Fitting an antibody Fv to a bacterial single-stranded DNA-binding protein

This site asks a binder to cover hydrophobic side chains while accommodating the charges beside them. A helix presents leucine, isoleucine and tyrosine alongside a lysine and glutamates, and nearby strands offer methionines and backbone groups that can hydrogen bond. The target is the SSB domain of the single-stranded DNA-binding protein from Xanthomonas axonopodis pv. citri.

Target sequence: INKVILVGNLGNDPDTKYTQAGMAITRVSLATTSMRKDRDGNNQERTEWHRVVFFGKLGEIAGEYLRKGSQVYVEGELRYDKYTGQDGVEKYSTDIVANEMQMLG

Starting Fv: VH: QITLKESGPTLVKPTQTLTLTCTFSGFSLSTSSPFDSWIRQPPGKALEWLALIYGSVIKFNNPSLKSRLTVTKDTSKNQVVLTMTNMDPVDTATYYCARDRPKKGFGYWGQGTLVTVSS VL: DIQMTQSPSSLSTSVGDRVTITCRASQGIYRYLAWYQQKPGKAPKLLIYEASNLQSGVASRFSGSGSGTDFTFTISSLQPEDVATYFCQQSARYSDTFGQGTKLEIK

Predicted complex (target, then binder):
Amino acid sequence: INKVILVGNLGNDPDTKYTQAGMAITRVSLATTSMRKDRDGNNQERTEWHRVVFFGKLGEIAGEYLRKGSQVYVEGELRYDKYTGQDGVEKYSTDIVANEMQMLG
Amino acid sequence: QITLKESGPTLVKPTQTLTLTCTFSGFSLSTSSPFDSWIRQPPGKALEWLALIYGSVIKFNNPSLKSRLTVTKDTSKNQVVLTMTNMDPVDTATYYCARDRPKKGFGYWGQGTLVTVSS
Amino acid sequence: DIQMTQSPSSLSTSVGDRVTITCRASQGIYRYLAWYQQKPGKAPKLLIYEASNLQSGVASRFSGSGSGTDFTFTISSLQPEDVATYFCQQSARYSDTFGQGTKLEIK
Repeated sequence: INKVILVGNLGNDPDTKYTQAGMAITRVSLATTSMRKDRDGNNQERTEWHRVVFFGKLGEIAGEYLRKGSQVYVEGELRYDKYTGQDGVEKYSTDIVANEMQMLG
Repeated sequence: QITLKESGPTLVKPTQTLTLTCTFSGFSLSTSSPFDSWIRQPPGKALEWLALIYGSVIKFNNPSLKSRLTVTKDTSKNQVVLTMTNMDPVDTATYYCARDRPKKGFGYWGQGTLVTVSS
Repeated sequence: DIQMTQSPSSLSTSVGDRVTITCRASQGIYRYLAWYQQKPGKAPKLLIYEASNLQSGVASRFSGSGSGTDFTFTISSLQPEDVATYFCQQSARYSDTFGQGTKLEIK
């Protein structure tokens, strides 16, 4: 099973592009915040940033409806990619390919 | 196992507002949010998409009909409602509600209701 | 708006014949195309989704192919119950658009 479920807030406006074949690709950065205690017992907020991508009709819808600060529920799956950076070093990325979205709020 | 049924008036006078209700019954094994859409078909002509609602709050209307359309969804009643203002004889058509799953097309359709606009 | 153009607009052929209907999109829609069958007085019935996937419960004589802008729907051996209007639909955009339809009749 490859399933990710997130509830969080967008860090910026969506970035929507179209392939030559006509598939919409919308990327967002989604923040989730949790509360953890440090070694001294003090509450610390920890924010994790997730790269979320939407394809096709859902991608177009996400690009039209979501904005910086939007609170959303996302279901999807993990996708890992390897690429060569500008410095010639192989790098890895992790994307969450969304299959479902719900606006909260 | 899900069925859809359109309800509302079948005769409307020009300039009046049309309200159609799509009622869903039965059960689905999927918990995914659907695309619920209104689609019409004038006699002998192509289908025309009118509006969609994804989940309960994300809505889009056909740009050619602009602000004439309002779509709402009441999940507690299993209903999707279309309101179309300022009806004209050219709006005479069979109106369908339909449910689409992402990437799978409209697999569920109501039987349709013919709405005639005439004085 | 993405325009969907079907060809032919009507077709008359014999039981057992192979039927081919084409659909062209005015711009690329990847594989986000569906085919429907509609009989008089009835709602459309989904046959093919995502260009080539057969909907559950649909006979295997129906098939689809294509990507980008050019798509083909095929009935391998026409049956009497296949008399209907067939049309394509793009779902690459939230503003769904449909082909004008192909009326299929038996000689």

Every structure and binding outcome here comes from prediction, and none is measured. Numbering runs sequentially along each chain. Binder residues are marked VH or VL, and unmarked residues belong to the target.

At the start, VH F35, VH Y54, VH I58 and VH F60 cover the helix and neighbouring strand, while VH S33 hydrogen bonds to E100. VL Y30 and VL Y32 lie against M23, and K57 forms salt bridges with VH D100 and VL D96.

Variant 1 makes VH S56→D in CDR-H2, where the serine has no lasting contact with the target. Relative to the starting design, the predicted interaction is neither stronger nor weaker. The aspartate also finds no partner, which probably explains why its charge matters little. The starting design stays.

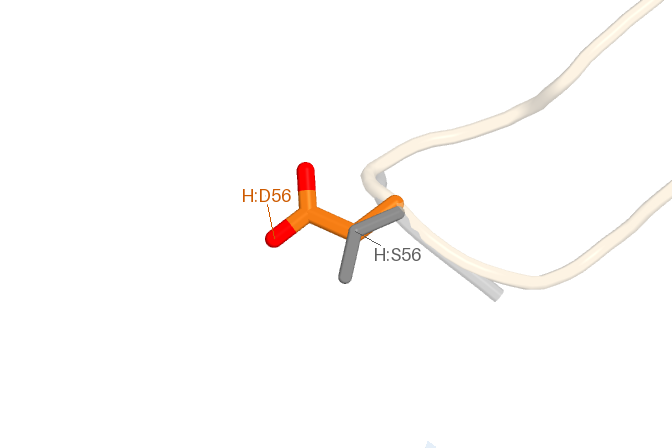
VH S56→D, with the old side chain gray and the new one orange; target residues, blue in these close-ups, are too distant to appear here. Here and below, any dashes link polar atoms that lie close in one sampled model; the text goes by what most predictions agree on, which may be fewer bonds.

Variant 2 combines VH F60→Y, VL S91→D and VL A92→V. The phenylalanine rests on I61, E64 and Y65. In CDR-L3, the serine grazes K57, and the alanine grazes G56, K57 and E60. With these substitutions applied, predicted binding goes down. The tyrosine adds a hydrogen bond to the E60 backbone, the aspartate pairs with K57, and the valine reaches M23. However, the pose shifts and VH S33 loses its hydrogen bonds to E100, so the local gains may come at the expense of overall fit. Nothing is kept.

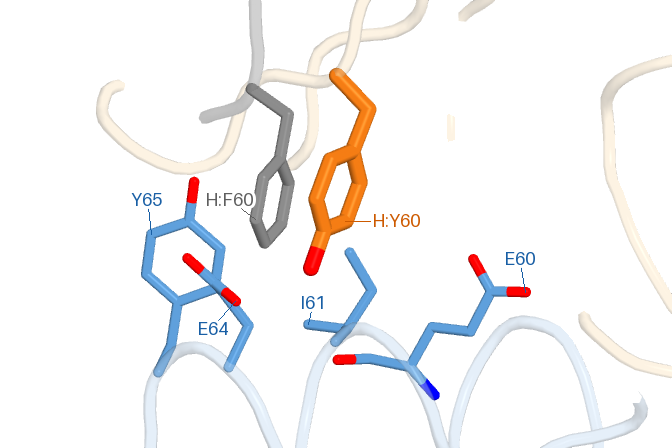
VH F60→Y beside target E60, I61, E64 and Y65.

Variant 3 joins VH F60→Y and VL A92→V with VH D100→E, lengthening the CDR-H3 acid that pairs with K57. What this set probably does to modelled binding is weaken it. The glutamate keeps the salt bridge and the valine meets M23, but the tyrosine trades packing on E64 and Y65 for a hydrogen bond to E64. The pose moves again, separating VH S33 from E100 and VH Y54 from L58. The added hydroxyl is a plausible cause of both shifts, though it is never tested alone. The starting design remains.

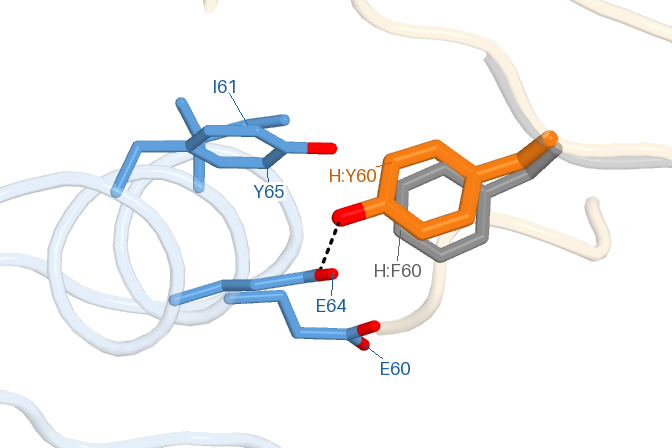
VH F60→Y near target E60, I61, E64 and Y65, with the old binder overlaid on the new pose.

Variant 4 makes VH S56→D, VH P102→L and VL Y94→V. The serine is free of the target, the CDR-H3 proline brushes N99, and the CDR-L3 tyrosine lies on E60 and I61, with its backbone hydrogen bonded to E60. With this combination, the Fv is predicted to bind more tightly. The valine preserves those contacts and adds packing against K57, while neither new VH residue makes a steady contact. VH Y54 gains I61, and VH D100 loses its salt bridge. A compact side chain may sit better against the helix, or removing proline may let CDR-H3 relax. The aspartate, neutral alone, is a less likely cause. All three are carried forward.

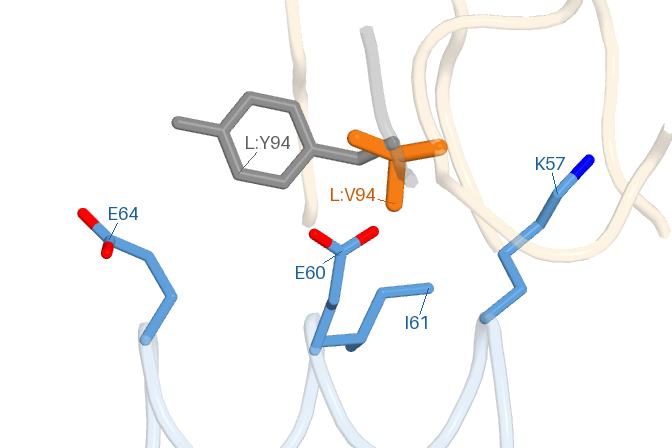
VL Y94→V beside target K57, E60, I61 and E64.

Variant 5 adds VL R31→N, VL S91→D and VL A92→V. The arginine has no stable partner, the serine only skims K57, and the alanine now shares a backbone hydrogen bond with K57. Carrying these substitutions, the Fv is expected to bind slightly better than the best design so far. The asparagine stays out of contact, the aspartate forms a salt bridge with K57, and the valine keeps the backbone bond while packing on M23. VH D100 regains K57, and VH L102 settles against L58 and N99. Two of these substitutions also appear in variant 2, so their value may depend on the residues around them. All three are kept.

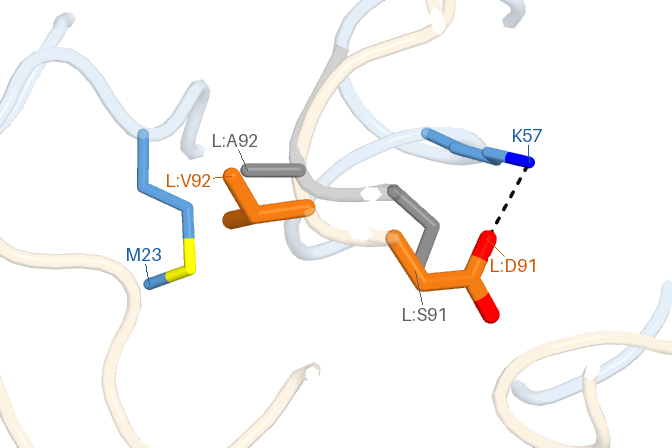
VL A92→V and VL S91→D with target M23 and K57.

Variant 6 makes the reversions VH L102→P, VL V92→A and VL V94→Y. The outgoing side chains touch L58 and N99, M23, and K57 and E60, respectively. For this set, binding is expected to fall. The proline retains L58 but loses N99, the alanine still reaches M23, and the tyrosine adds I61. Elsewhere, VH S33 loses side-chain hydrogen bonds to E100 and Q102, and VH F35 leaves K57. Local contacts change little, which suggests that the leucine and valines together help seat the wider interface. They stay in place.

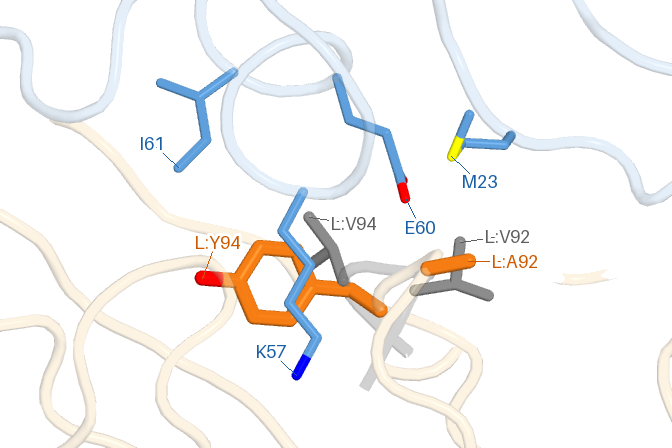
VL V94→Y and VL V92→A with target M23, K57, E60 and I61.

Variant 7 is the single substitution VL D96→Q, at an aspartate salt bridged to K57. Relative to the best design so far, it makes the predicted interaction stronger. The glutamine hardly touches the lysine, and no other contact changes. Because K57 already pairs with VH D100 and VL D91, another carboxylate may cost more in repulsion and lost hydration than it returns. A neutral amide would ease that crowding while remaining polar. VL Q96 is carried forward.

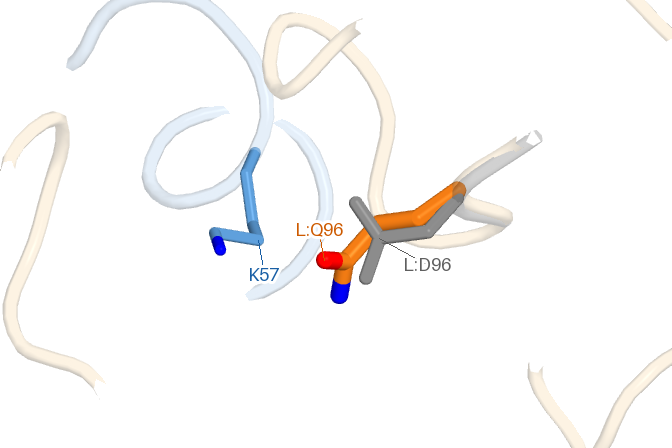
VL D96→Q next to target K57.

Variant 8 makes VH L102→P, VL Y32→F and VL V92→A. The leucine contacts L58 and N99, while the tyrosine and valine both lean on M23. The computed effect is to weaken binding greatly. The phenylalanine holds M23 and adds F55, but the alanine loses M23 and the proline loses N99. The backbone hydrogen bonds from VH S33 to E100 and from VH K59 to Y65 also disappear. The two reversions shared with variant 6 are reasonable suspects, although neither is isolated. The set is dropped.

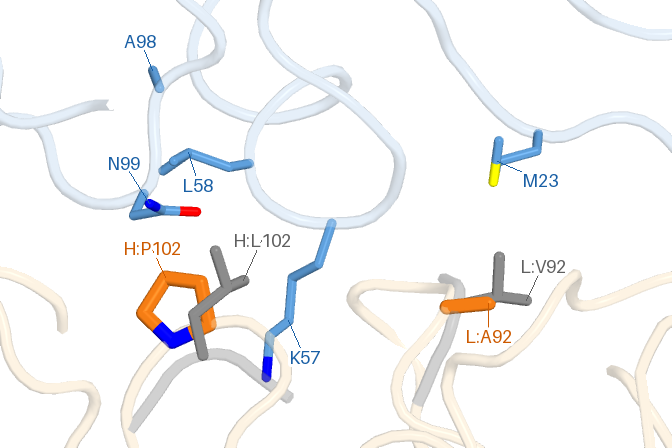
VL V92→A and VH L102→P among target M23, K57, L58, A98 and N99.

Variant 9 combines VH S33→R, VH D100→Y and VL V94→Q. The CDR-H1 serine hydrogen bonds to E100 and Q102, the aspartate pairs with K57, and the valine sits against K57 and E60. This Fv is predicted to bind far more loosely. The arginine gains a salt bridge to E100 and packing on Y73, and the glutamine bonds to the K57 backbone. The tyrosine touches K57 without balancing its charge. VL V92 also loses its backbone bond to K57, and VL R93 its salt bridge to E60. Disruption along the helix may outweigh the new contacts, and none of the three is kept.

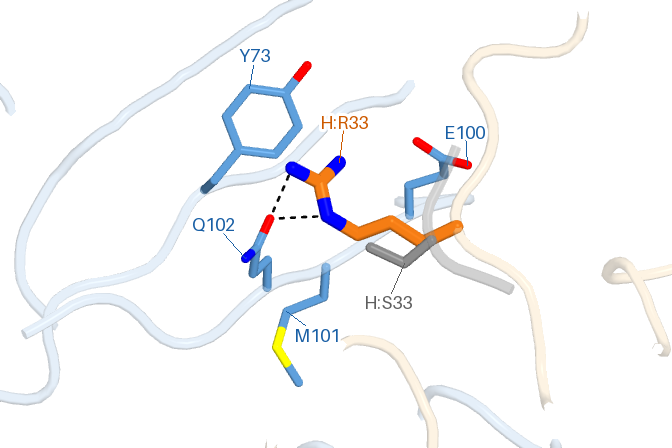
VH S33→R with target Y73, E100, M101 and Q102.

Variant 10 makes VH I58→V, VH D100→K and VL R93→H. The isoleucine spans I61, Y65, M101 and M103, while the aspartate and arginine pair with K57 and E60, respectively. Carrying these, the Fv is predicted to bind far worse than the best design so far. It cannot be placed reliably on the target, so contacts offer no explanation. On chemical grounds, a lysine facing K57 should be repelled, and a mostly neutral histidine is a weaker partner for E60. The design is unchanged.

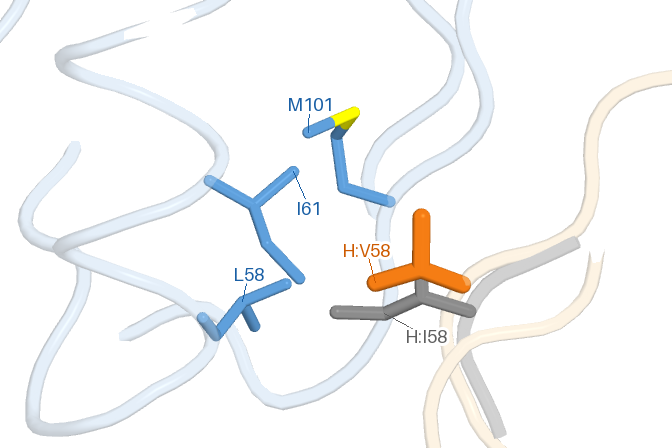
VH I58→V near target L58, I61 and M101, with the old binder superposed on the new pose.

Variant 11 brings together VH K59→M, VL Y30→N and VL Q96→E. The lysine bonds to Y65 through its backbone, the tyrosine hydrogen bonds to T19 and covers M23, and the glutamine lightly touches K57. Binding is expected to fall sharply. The methionine preserves the backbone bond, but the asparagine holds neither T19 nor M23. The glutamate forms a salt bridge with K57, and VH S33 loses Q102. Lost aromatic packing and renewed crowding of acids could both contribute. The variant is set aside.

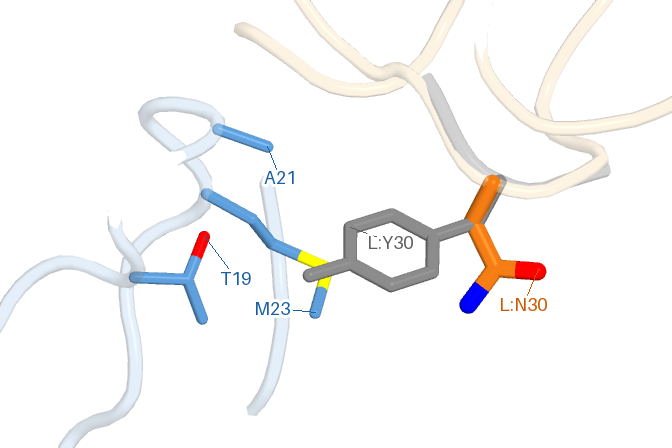
VL Y30→N with target T19, A21 and M23.

Variant 12 changes CDR-L3 through VL R93→Y, VL V94→Y and VL Q96→E. The arginine pairs with E60, the valine contacts K57 and E60, and the glutamine grazes K57. Compared with the best design so far, the modelled interaction is much weaker. No dependable pose emerges, so any reason is tentative. The loop loses a positive charge, gains an acid and must fit adjacent aromatic rings against the helix. Nothing is carried forward.

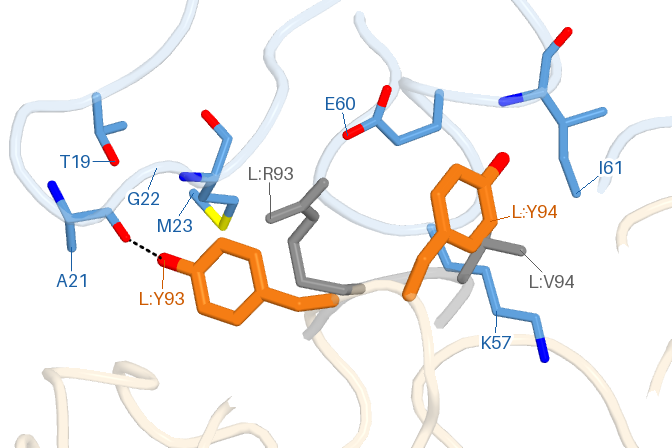
VL R93→Y and VL V94→Y with target residues including M23, K57, E60 and I61.

Variant 13 makes VH Y54→F, VH I58→V and VH D100→W. The tyrosine lies on L58 and I61 and hydrogen bonds to the M101 backbone. The isoleucine contacts I61, Y65, M101 and M103, and the aspartate pairs with K57. With these applied, predicted binding goes down steeply. Lacking the hydroxyl, the phenylalanine lies on M101, Q102 and M103 instead of the helix. The valine loses M101, the tryptophan offers K57 packing without a salt bridge, and VH S33 lets go of E100 and Q102. Hydrophobic contact seems a poor replacement for these polar anchors. The set is dropped.

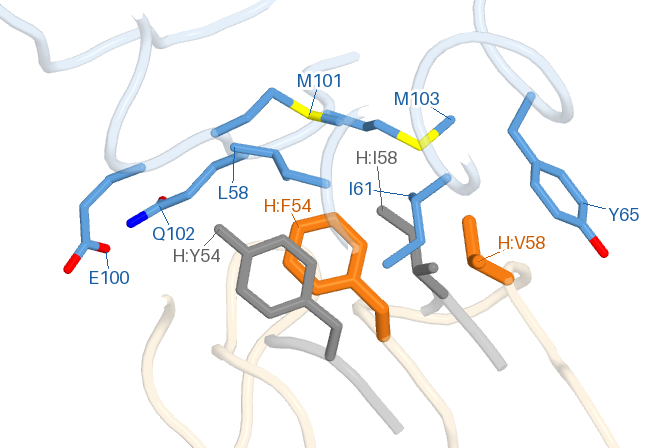
VH Y54→F and VH I58→V with target L58, I61, Y65 and E100 through M103.

Variant 14 combines VH F60→D, VL G28→R and VL Q96→E. The phenylalanine covers I61, E64 and Y65, the glycine brushes A21, and the glutamine brushes K57. Their predicted effect is to weaken binding greatly. The aspartate makes no lasting contact, the arginine still only skims A21, and the glutamate pairs with K57. VH S33 loses its hydrogen bonds as VH T31 reaches Y73 and E75. Replacing a ring with an acid near E64 is probably costly, and the extra acid at K57 may add to that cost. These substitutions are not kept.

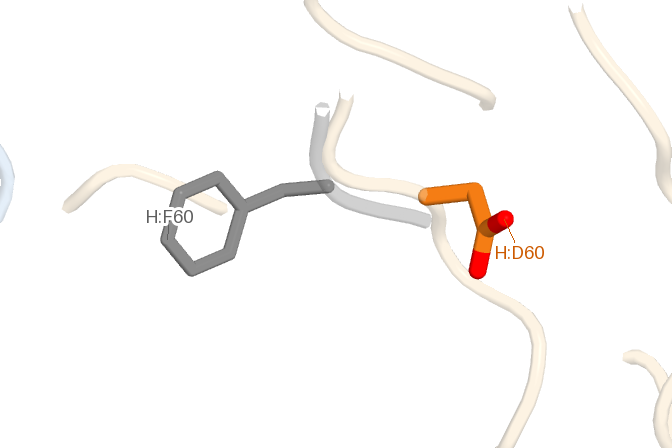
VH F60→D with the old binder overlaid on the new pose and no target residue near enough to draw.

The best design overall is variant 7, which carries VH S56→D, VH P102→L, VL R31→N, VL S91→D, VL A92→V, VL Y94→V and VL D96→Q. It is predicted to bind far better than the start, with moderate confidence in the modelled interface.

Final Fv: VH: QITLKESGPTLVKPTQTLTLTCTFSGFSLSTSSPFDSWIRQPPGKALEWLALIYGDVIKFNNPSLKSRLTVTKDTSKNQVVLTMTNMDPVDTATYYCARDRLKKGFGYWGQGTLVTVSS VL: DIQMTQSPSSLSTSVGDRVTITCRASQGIYNYLAWYQQKPGKAPKLLIYEASNLQSGVASRFSGSGSGTDFTFTISSLQPEDVATYFCQQDVRVSQTFGQGTKLEIK

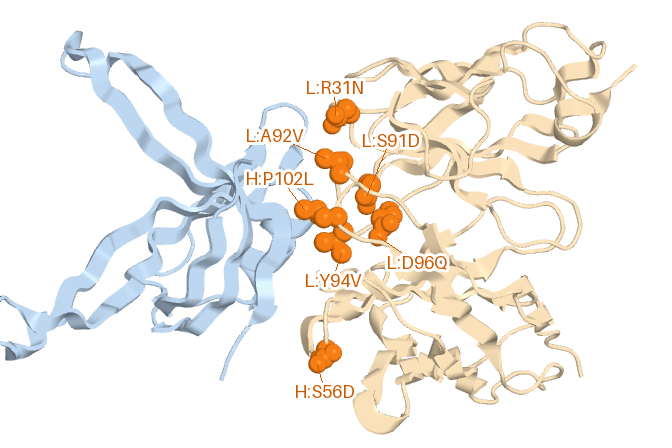
The whole final complex, with the target pale blue, the binder pale orange and side chains that differ from the start as orange spheres.

The predictions favor hydrophobic cover over L58, I61, Y65, M101 and M103, supplied by aromatic VH F35, VH Y54 and VH F60 and aliphatic VH I58 and VH L102. They favor tyrosines at VL 30 and VL 32 and a valine at VL 92 around M23, with a compact valine at VL 94 against the helix. The favored polar anchors are a small hydrogen-bonding serine at VH 33 for E100 and Q102, the VH Y54 hydroxyl for the M101 backbone, and a positive VL R93 for E60. Most of these preferences rest on modelled contacts and grouped substitutions.

The clearest single preference concerns K57: with acids at VH 100 and VL 91, the predictions favor neutral glutamine at VL 96. They disfavor designs that return an acid there, put a basic or aromatic residue at VH 100, or exchange the rings at VH 60 and VL 30 for small polar groups. At this site, an added salt bridge does not by itself mean stronger predicted binding.